Binding a helix and loop surface on a YwqJ-like deaminase

The site on this YwqJ-like deaminase posed a problem of mixed chemistry. Its helices presented arginines and an aspartate among small hydrophobic patches, while a nearby loop offered nonpolar side chains and exposed backbone. A 63-residue helical minibinder had to accommodate both. All structures and shifts in binding described here were computed, not measured.

The target sequence was: MQHEPGTLLYDPATDKVGEYQDRSGPYAMLRPVGGGREWQADPTALRPATTQERLSAGVRAANQRARTDAPFLVDIGAPRPPVPTPDCAECVDLAARRADARATHDYSAETDANVLLRSHQRREHQD

The starting binder was: SDDEIIINIAQEYIKTGNPGAADFFEKLVFLAKESKNPEIISLLKKAAKSEAERLLFREVFEN

Predicted starting complex, target first:
């Protein structure tokens, strides 16, 4: 079965959730949530991670990232950074706050800004 | 059950002092909104520490 890169899959052979990277010969290459060494998995044995497995992996990876300087790429329900509306001053201000956080490598402030911007857009830009 | 796993994750979130996890807190809040379980809601209120997390909790559960 073909998977898109970044998809979170459960590997029963290792009892781990991993992020699909690519196919390597007869194997799927998975990366641990939060980073680390990739491992080879049987692509016929993999299944999509459940919502619970994805949330648990995401929270654990975020906790580890807050204590380390490792980058994370995690697809937990397909969250993407919100796109600001250019003619909205509050969107622009929150996007600037996010850009500042990225420039200073402040992941906590960056994720806060994303949540605030999504909340603003739900209130002011919905429908 | 989903409720049991959400409770365990929320308790881990509170215990670890989870800076930089607001995107994941957001997912927990929206998952818990569908469950309507008051124990989970109480845990998430306690878990909401940052400005963004507290604002989100209020938006979903107190409006």
């Amino acid at each position: 079965m073909q998977h898109e890169p970044g998809t979170l899959l459960y590997d029963p052979a290792t009892d781990k959730v991993g992020e699909y990277q690519d196919r390597s010969g007869p194997y799927a290459m998975l990366r641990p949530v939060g980073g680390g060494r990739e491992w080879q998995a049987d692509p016929t044995a993999l299944r999509p991670a459940t919502t619970q497995e994805r949330l648990s992996a995401g929270v654990r990876a975020a906790n580890q990232r807050a204590r380390t300087d490792a980058p994370f790429l995690v697809d937990i329900g397909a969250p993407r950074p919100p796109v600001p509306t250019p003619d909205c001053a509050e969107c622009v201000d929150l996007a600037a706050r996010r850009a500042d956080a990225r420039a200073t490598h402040d992941y906590s402030a960056e994720t806060d800004a994303n949540v605030l911007l999504r909340s603003h857009q739900r209130r002011e830009h919905q429908d | 059950s989903d409720d049991e796993i959400i409770i365990n994750i929320a308790q881990e979130y509170i215990k670890t002092g989870n800076p930089g996890a607001a995107d994941f807190f957001e997912k927990l809040v929206f998952l818990a909104k569908e469950s309507k379980n008051p124990e989970i809601i109480s845990l998430l209120k306690k878990a909401a520490k940052s400005e963004a997390e507290r604002l989100l909790f209020r938006e979903v559960f107190e409006n």

Each mutant was made from the incumbent, the best design up to that point, and compared with it. Changed residues are always the binder's, and the partners they touch are the target's.

The first mutant combined I5W and L28K. Ile5, in helix 1, lay against the target's Gln52, while Leu28, in helix 2, had no steady partner. Under these changes, predicted affinity fell sharply. No reliable bound arrangement emerged; the bulky indole or a charge replacing leucine may have disturbed packing.

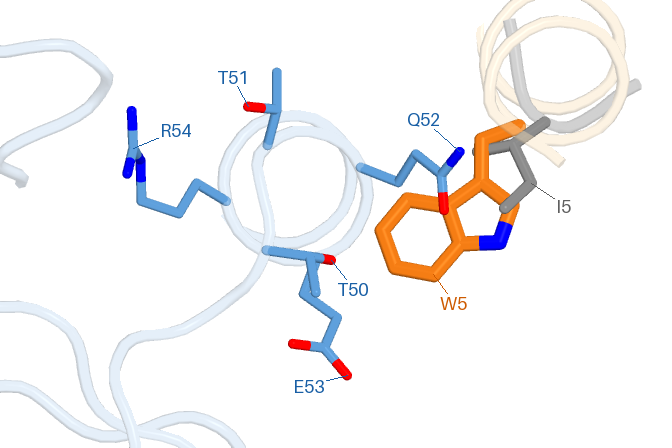
I5W near the target's Gln52, with the old side chain gray, the new one orange and target residues blue. The close-ups each come from a single predicted structure, whose polar contacts are dashed; the text follows the consensus of the predictions, so the two can differ.

F24Y came with L55V. Phe24, in helix 2, rested on the target's Gly58, Ala62 and Ile76, and Leu55, in helix 4, on Leu116. This mutant was predicted to bind more tightly and became the incumbent. Tyr24 kept the old partners and added Val59 and Ala78, while Val55 still reached Leu116. Broader nonpolar coverage by the ring may have helped, though neither change was tested alone.

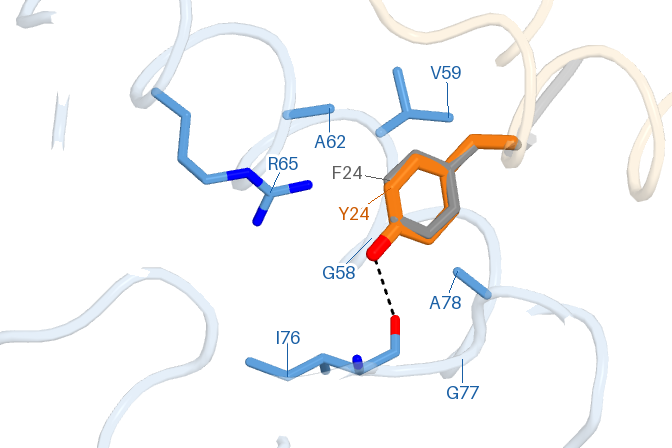
F24Y among the target's Gly58, Val59, Ala62, Ile76 and Ala78.

D2S, I9A and G20P were made together. In helix 1, Asp2 hydrogen-bonded to the target's Gln52 and Ile9 touched Ser56; Gly20, in a loop, grazed Tyr107, Ser108 and Thr111. In their presence, modelled binding appeared greatly diminished. The binder could not be placed with confidence. Proline may have constrained the loop unsuitably, but its effect was not separated from the others.

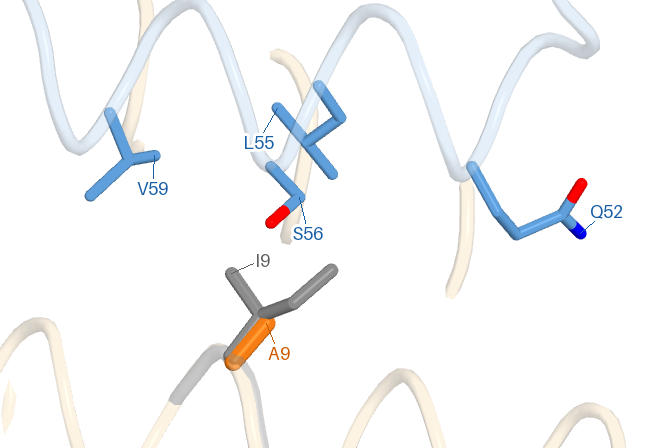
I9A near the target's Leu55, Ser56 and Val59.

L28V was paired with A52Y. Leu28 now touched the target's Leu55, and Ala52, in helix 4, sat against Asp112, Val115 and Leu116. With this pair, affinity was expected to decrease steeply. No dependable complex was found, plausibly because a phenol ring could not fit where a methyl group had met the target helix.

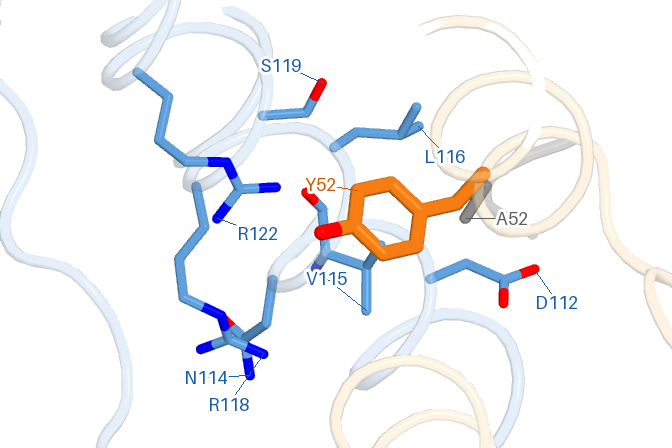
A52Y beside the target's Asp112, Val115 and Leu116.

Another mutant joined I9S, P19G and D23H. Ile9 touched the target's Ser56, and Pro19, in the loop, had no regular partner. Asp23, in helix 2, lay on Pro79 and Thr111 and formed a salt bridge with Arg118. Once these were introduced, the incumbent was outperformed in the prediction, and all three were carried forward. The binder shifted: Ser9 brushed Leu73, Gly19 brushed Ser108, and His23 lay on Ala78, Pro79 and Thr111 without the bridge. These contacts did not readily explain the gain, although a more flexible loop may have eased the move.

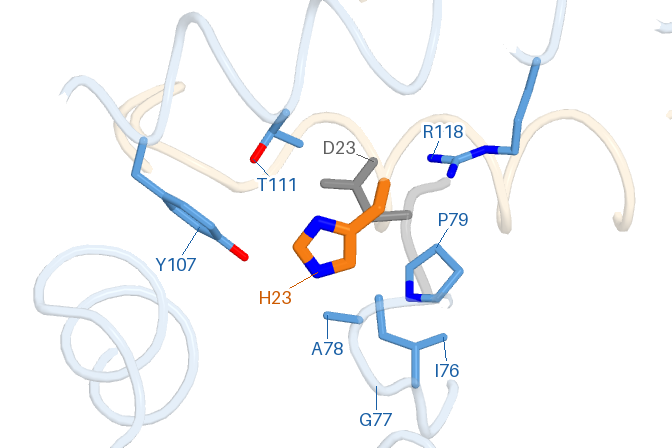
D23H near the target's Ala78, Pro79, Thr111 and Arg118.

G20Y and H23E followed. Gly20 only skimmed the target's Tyr107, Ser108 and Thr111, while His23 rested on Ala78, Pro79 and Thr111. Carrying both, the binder formed a stronger predicted interaction and became the incumbent. Tyr20 found no steady partner, but Glu23 lay on Pro79 and Thr111, hydrogen-bonded to Asn114 and restored the Arg118 bridge. The binder moved again, and its Tyr24 gained packing and a backbone hydrogen bond at the target's Val74. Glutamate's reach and charge offered a likely, though not isolated, explanation.

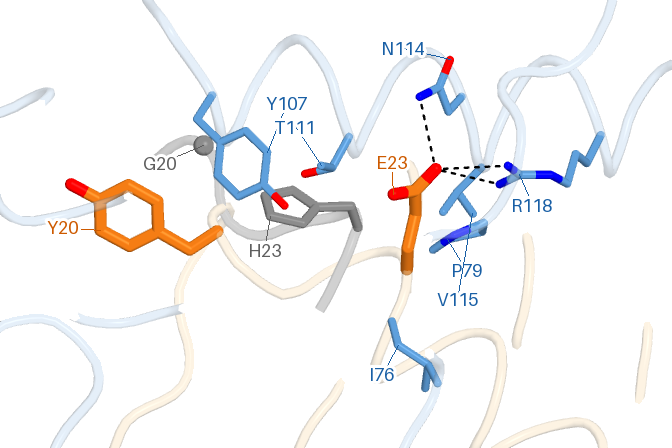
H23E and G20Y with the target's Pro79, Thr111, Asn114 and Arg118.

K15E accompanied A52H. Lys15, in helix 1, had no lasting contact, whereas Ala52 still met the target's Asp112, Val115 and Leu116. Under these changes, computed affinity dropped sharply. The placement was again unreliable. Two different rings at binder position 52 had now coincided with this result, suggesting a shortage of room.

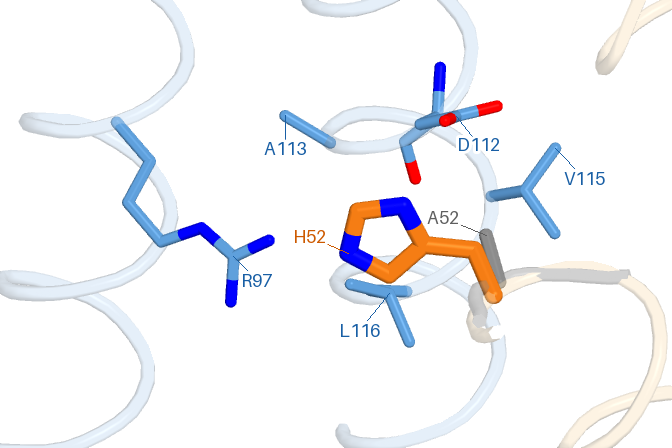
A52H beside the target's Asp112, Val115 and Leu116.

E23L was combined with E51D. Glu23 held the target's Asn114 and Arg118, and Glu51, in helix 4, formed a salt bridge with Arg97. This mutant was predicted to bind far more loosely. Leu23 merely grazed Leu73, Tyr107 and Thr111, Asp51 had no steady partner, and the shifted binder lost its Ser9 and Tyr24 contacts with the target's Val74. Leucine could not replace the polar bonds, and aspartate was probably too short for Arg97.

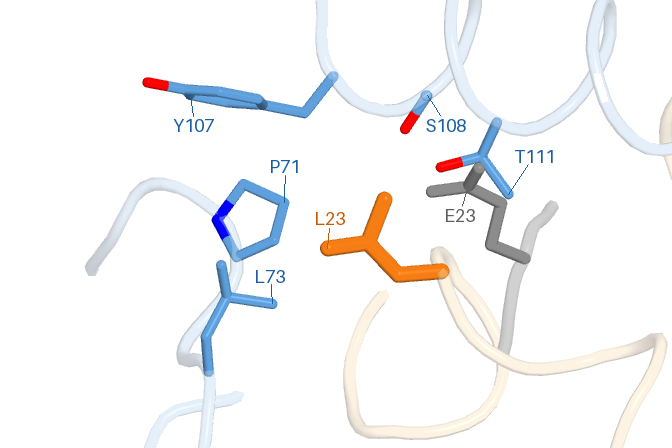
E23L near the target's Leu73, Tyr107 and Thr111.

I6W, E23D and E59Q came together. Ile6, in helix 1, brushed the target's Val74, and Glu23 bonded to Asn114 and Arg118. Glu59, in helix 4, hydrogen-bonded to Ser119 and paired with Arg122. In their presence, predicted binding appeared much diminished. Trp6 grazed Gln52, Asp23 kept Arg118 but missed Asn114, and Gln59 made only neutral bonds to Ser119 and Arg122. The binder shifted, losing the Tyr24 bond to the target's Val74. Retaining the Arg118 bridge was apparently not enough.

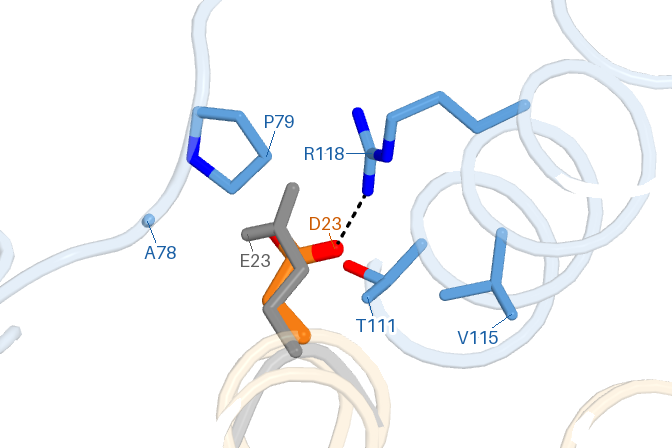
E23D near the target's Pro79, Thr111 and Arg118.

A22R and L31I both altered helix 2, where Ala22 touched the target's Asp112 and Leu31 touched Val74. With them, affinity was expected to decrease greatly. Arg22 made a salt bridge with Asp112 and lay along Ser108 and Thr111, but Ile31 lost its contact and the binder's Glu23 left Thr111 and Asn114. Accommodating arginine may have displaced the binder at a cost greater than the new bridge could repay.

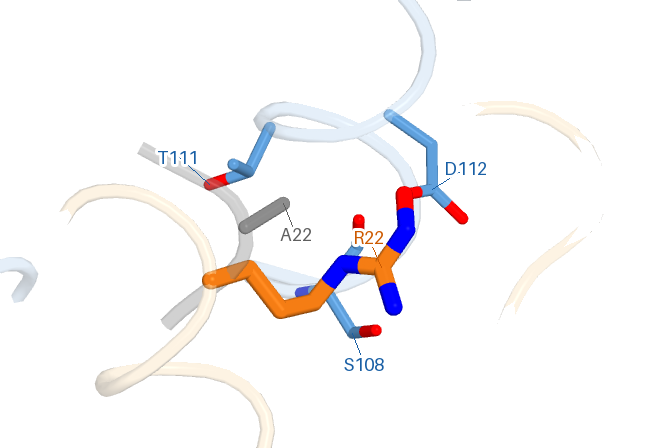
A22R beside the target's Ser108, Thr111 and Asp112.

I5F was tried together with E23L and E51D. Ile5 now rested on the target's Leu73 and Val74, while the two glutamates paired with Arg118 and Arg97, respectively. Given these changes, the incumbent remained by far the better predicted binder. Phe5 and Asp51 had no steady partners, and Leu23 settled on Leu73 and Ala78 in a shifted complex. That nonpolar contact seemingly could not offset the missing bridges and lost Val74 contacts.

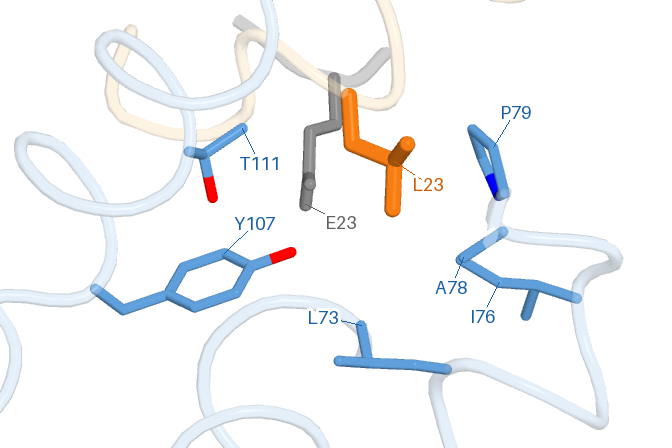
E23L near the target's Leu73 and Ala78.

Y24I was paired with F30D, also in helix 2. Tyr24 covered the target's Val74 and Ile76 and bonded to the Val74 backbone; Phe30 lay against Arg122. Carrying these changes, the binder formed a much weaker modelled interaction. Ile24 moved to Gly58 and Val59, and Asp30 found no partner despite its complementary charge. The tyrosine hydroxyl and the broad faces of both rings were probably missed.

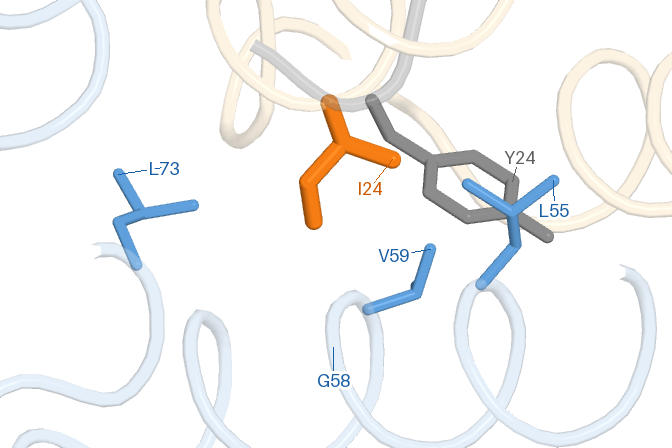
Y24I near the target's Gly58, Val59 and Leu73.

E12F came with E51L. Glu12, in helix 1, lay against the target's Leu73, and Glu51 paired with Arg97. Under these changes, predicted affinity moved far downward. No trustworthy arrangement was obtained. Leucine could not form the Arg97 bridge, but the share due to phenylalanine remained unknown.

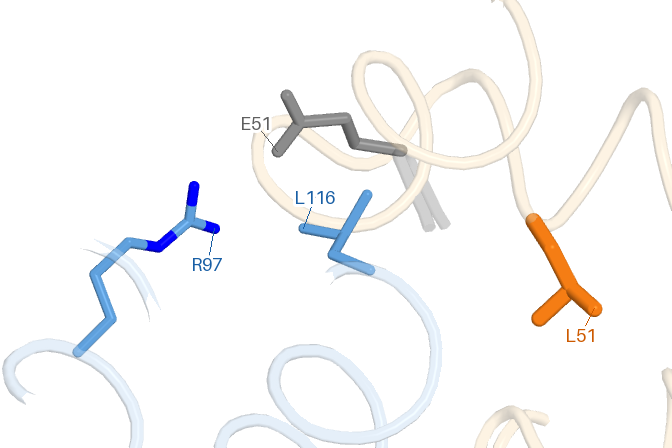
E51L near the target's Arg97 and Leu116.

E12D, F30Q and E59Y formed another mutant. Glu12 touched the target's Leu73, Phe30 touched Arg122, and Glu59 bonded to Ser119 and Arg122. It was predicted to bind much more loosely. Asp12 lost its contact, Gln30 only brushed Arg122, and Tyr59 lay on Arg123 instead, while contacts with Val74 slipped. Removing both a ring and an acid from around the target's Arg122 plausibly contributed.

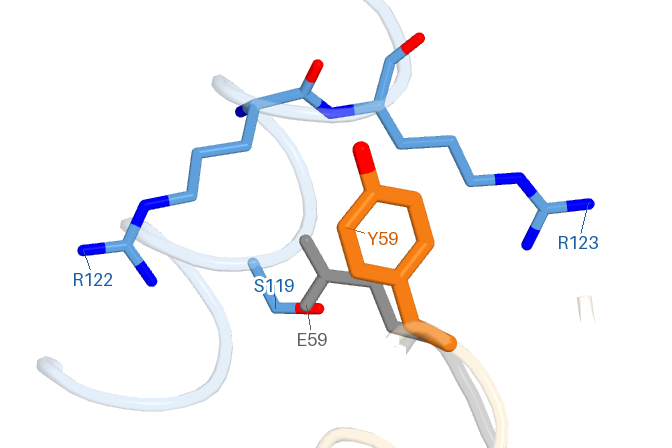
E59Y near the target's Ser119, Arg122 and Arg123.

Y20L was combined with E51K. Tyr20 had no steady partner, and Glu51 paired with the target's Arg97. In their presence, computed binding appeared diminished. Leu20 touched Ser108 and made a backbone hydrogen bond to Thr111, but Lys51 made no lasting contact, and the shifted binder's Ser9 and Tyr24 left the target's Val74. Losing the Arg97 bridge may have outweighed the new loop contacts.

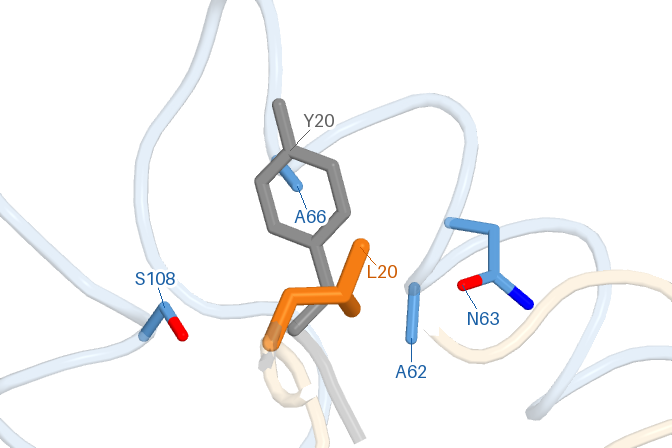
Y20L near the target's Ala62, Asn63, Ala66 and Ser108.

L31V accompanied V55R. Leu31 rested on the target's Val74 and Val55 on Leu116. With this pair, affinity was expected to decrease. Val31 no longer reached its partner, Arg55 only skimmed Leu116, and the binder's Tyr24 lost its packing on the target's Val74. Thinner hydrophobic contact at both patches was a likely cause.

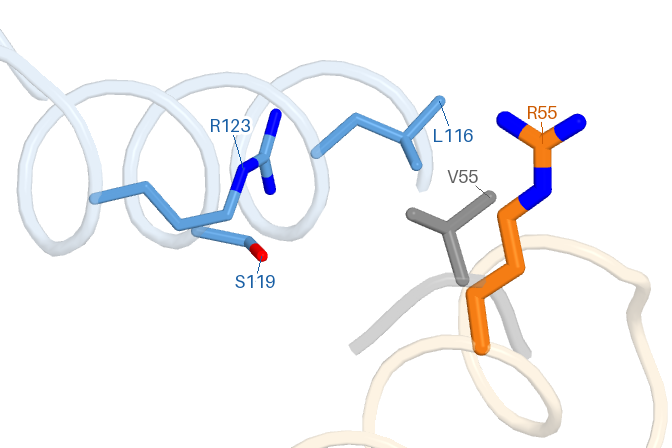
V55R near the target's Leu116, Ser119 and Arg123.

E23R, E26N and K27Y all lay in helix 2. Both glutamates paired with the target's Arg118, Glu26 also touched Val115, and Lys27 lay across Val74 and Ile76. Given these changes, the incumbent was by far the better predicted binder. The mutant had no credible placement, perhaps because Arg118 lost both acidic partners and faced a like charge.

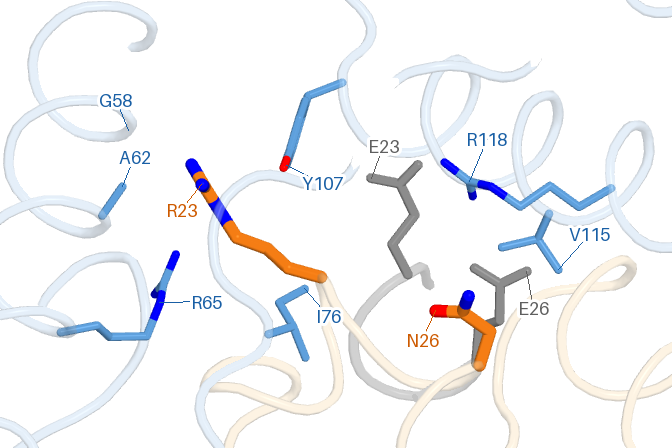
E23R and E26N near the target's Tyr107, Val115 and Arg118.

The best design overall carried I9S, P19G, G20Y, D23E, F24Y and L55V. It was predicted to bind far better than the starting binder, with a confidently modelled interface.

Its sequence was: SDDEIIINSAQEYIKTGNGYAAEYFEKLVFLAKESKNPEIISLLKKAAKSEAERVLFREVFEN

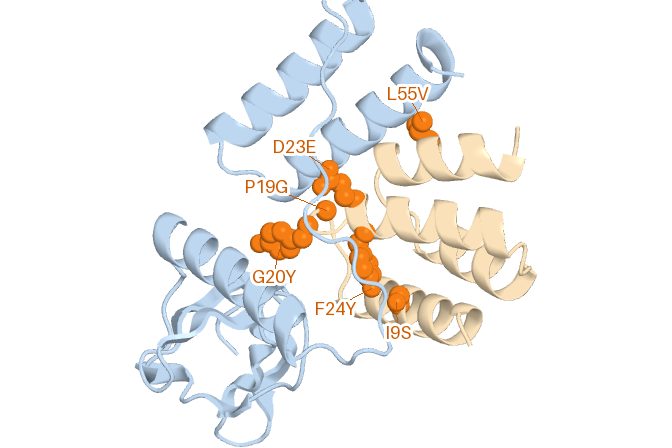
The final complex, with the target pale blue, the binder pale orange and side chains that differ from the start as orange spheres.

Although changes always came in groups, the predictions favored a consistent pattern. On the target's helices, they favored glutamates at binder positions 23 and 26 for Arg118, at 51 for Arg97 and at 59 for Ser119 and Arg122, with Phe30 beside Arg122. The binder's Ala22 and Ala52 suited the close approach to the target's Asp112, and its Val55 and Leu56 covered Leu116 and Val115. On the target's loop, the binder's Ile5, Lys27, Leu28 and Leu31 gathered around Val74, while its Ser9 and Tyr24 bonded to the backbone there. The predictions argued against bulk at binder positions 22 and 52, against shortening, neutralizing or reversing the acids that met arginines, and against gaining one new contact at the cost of the hold on the target's Val74.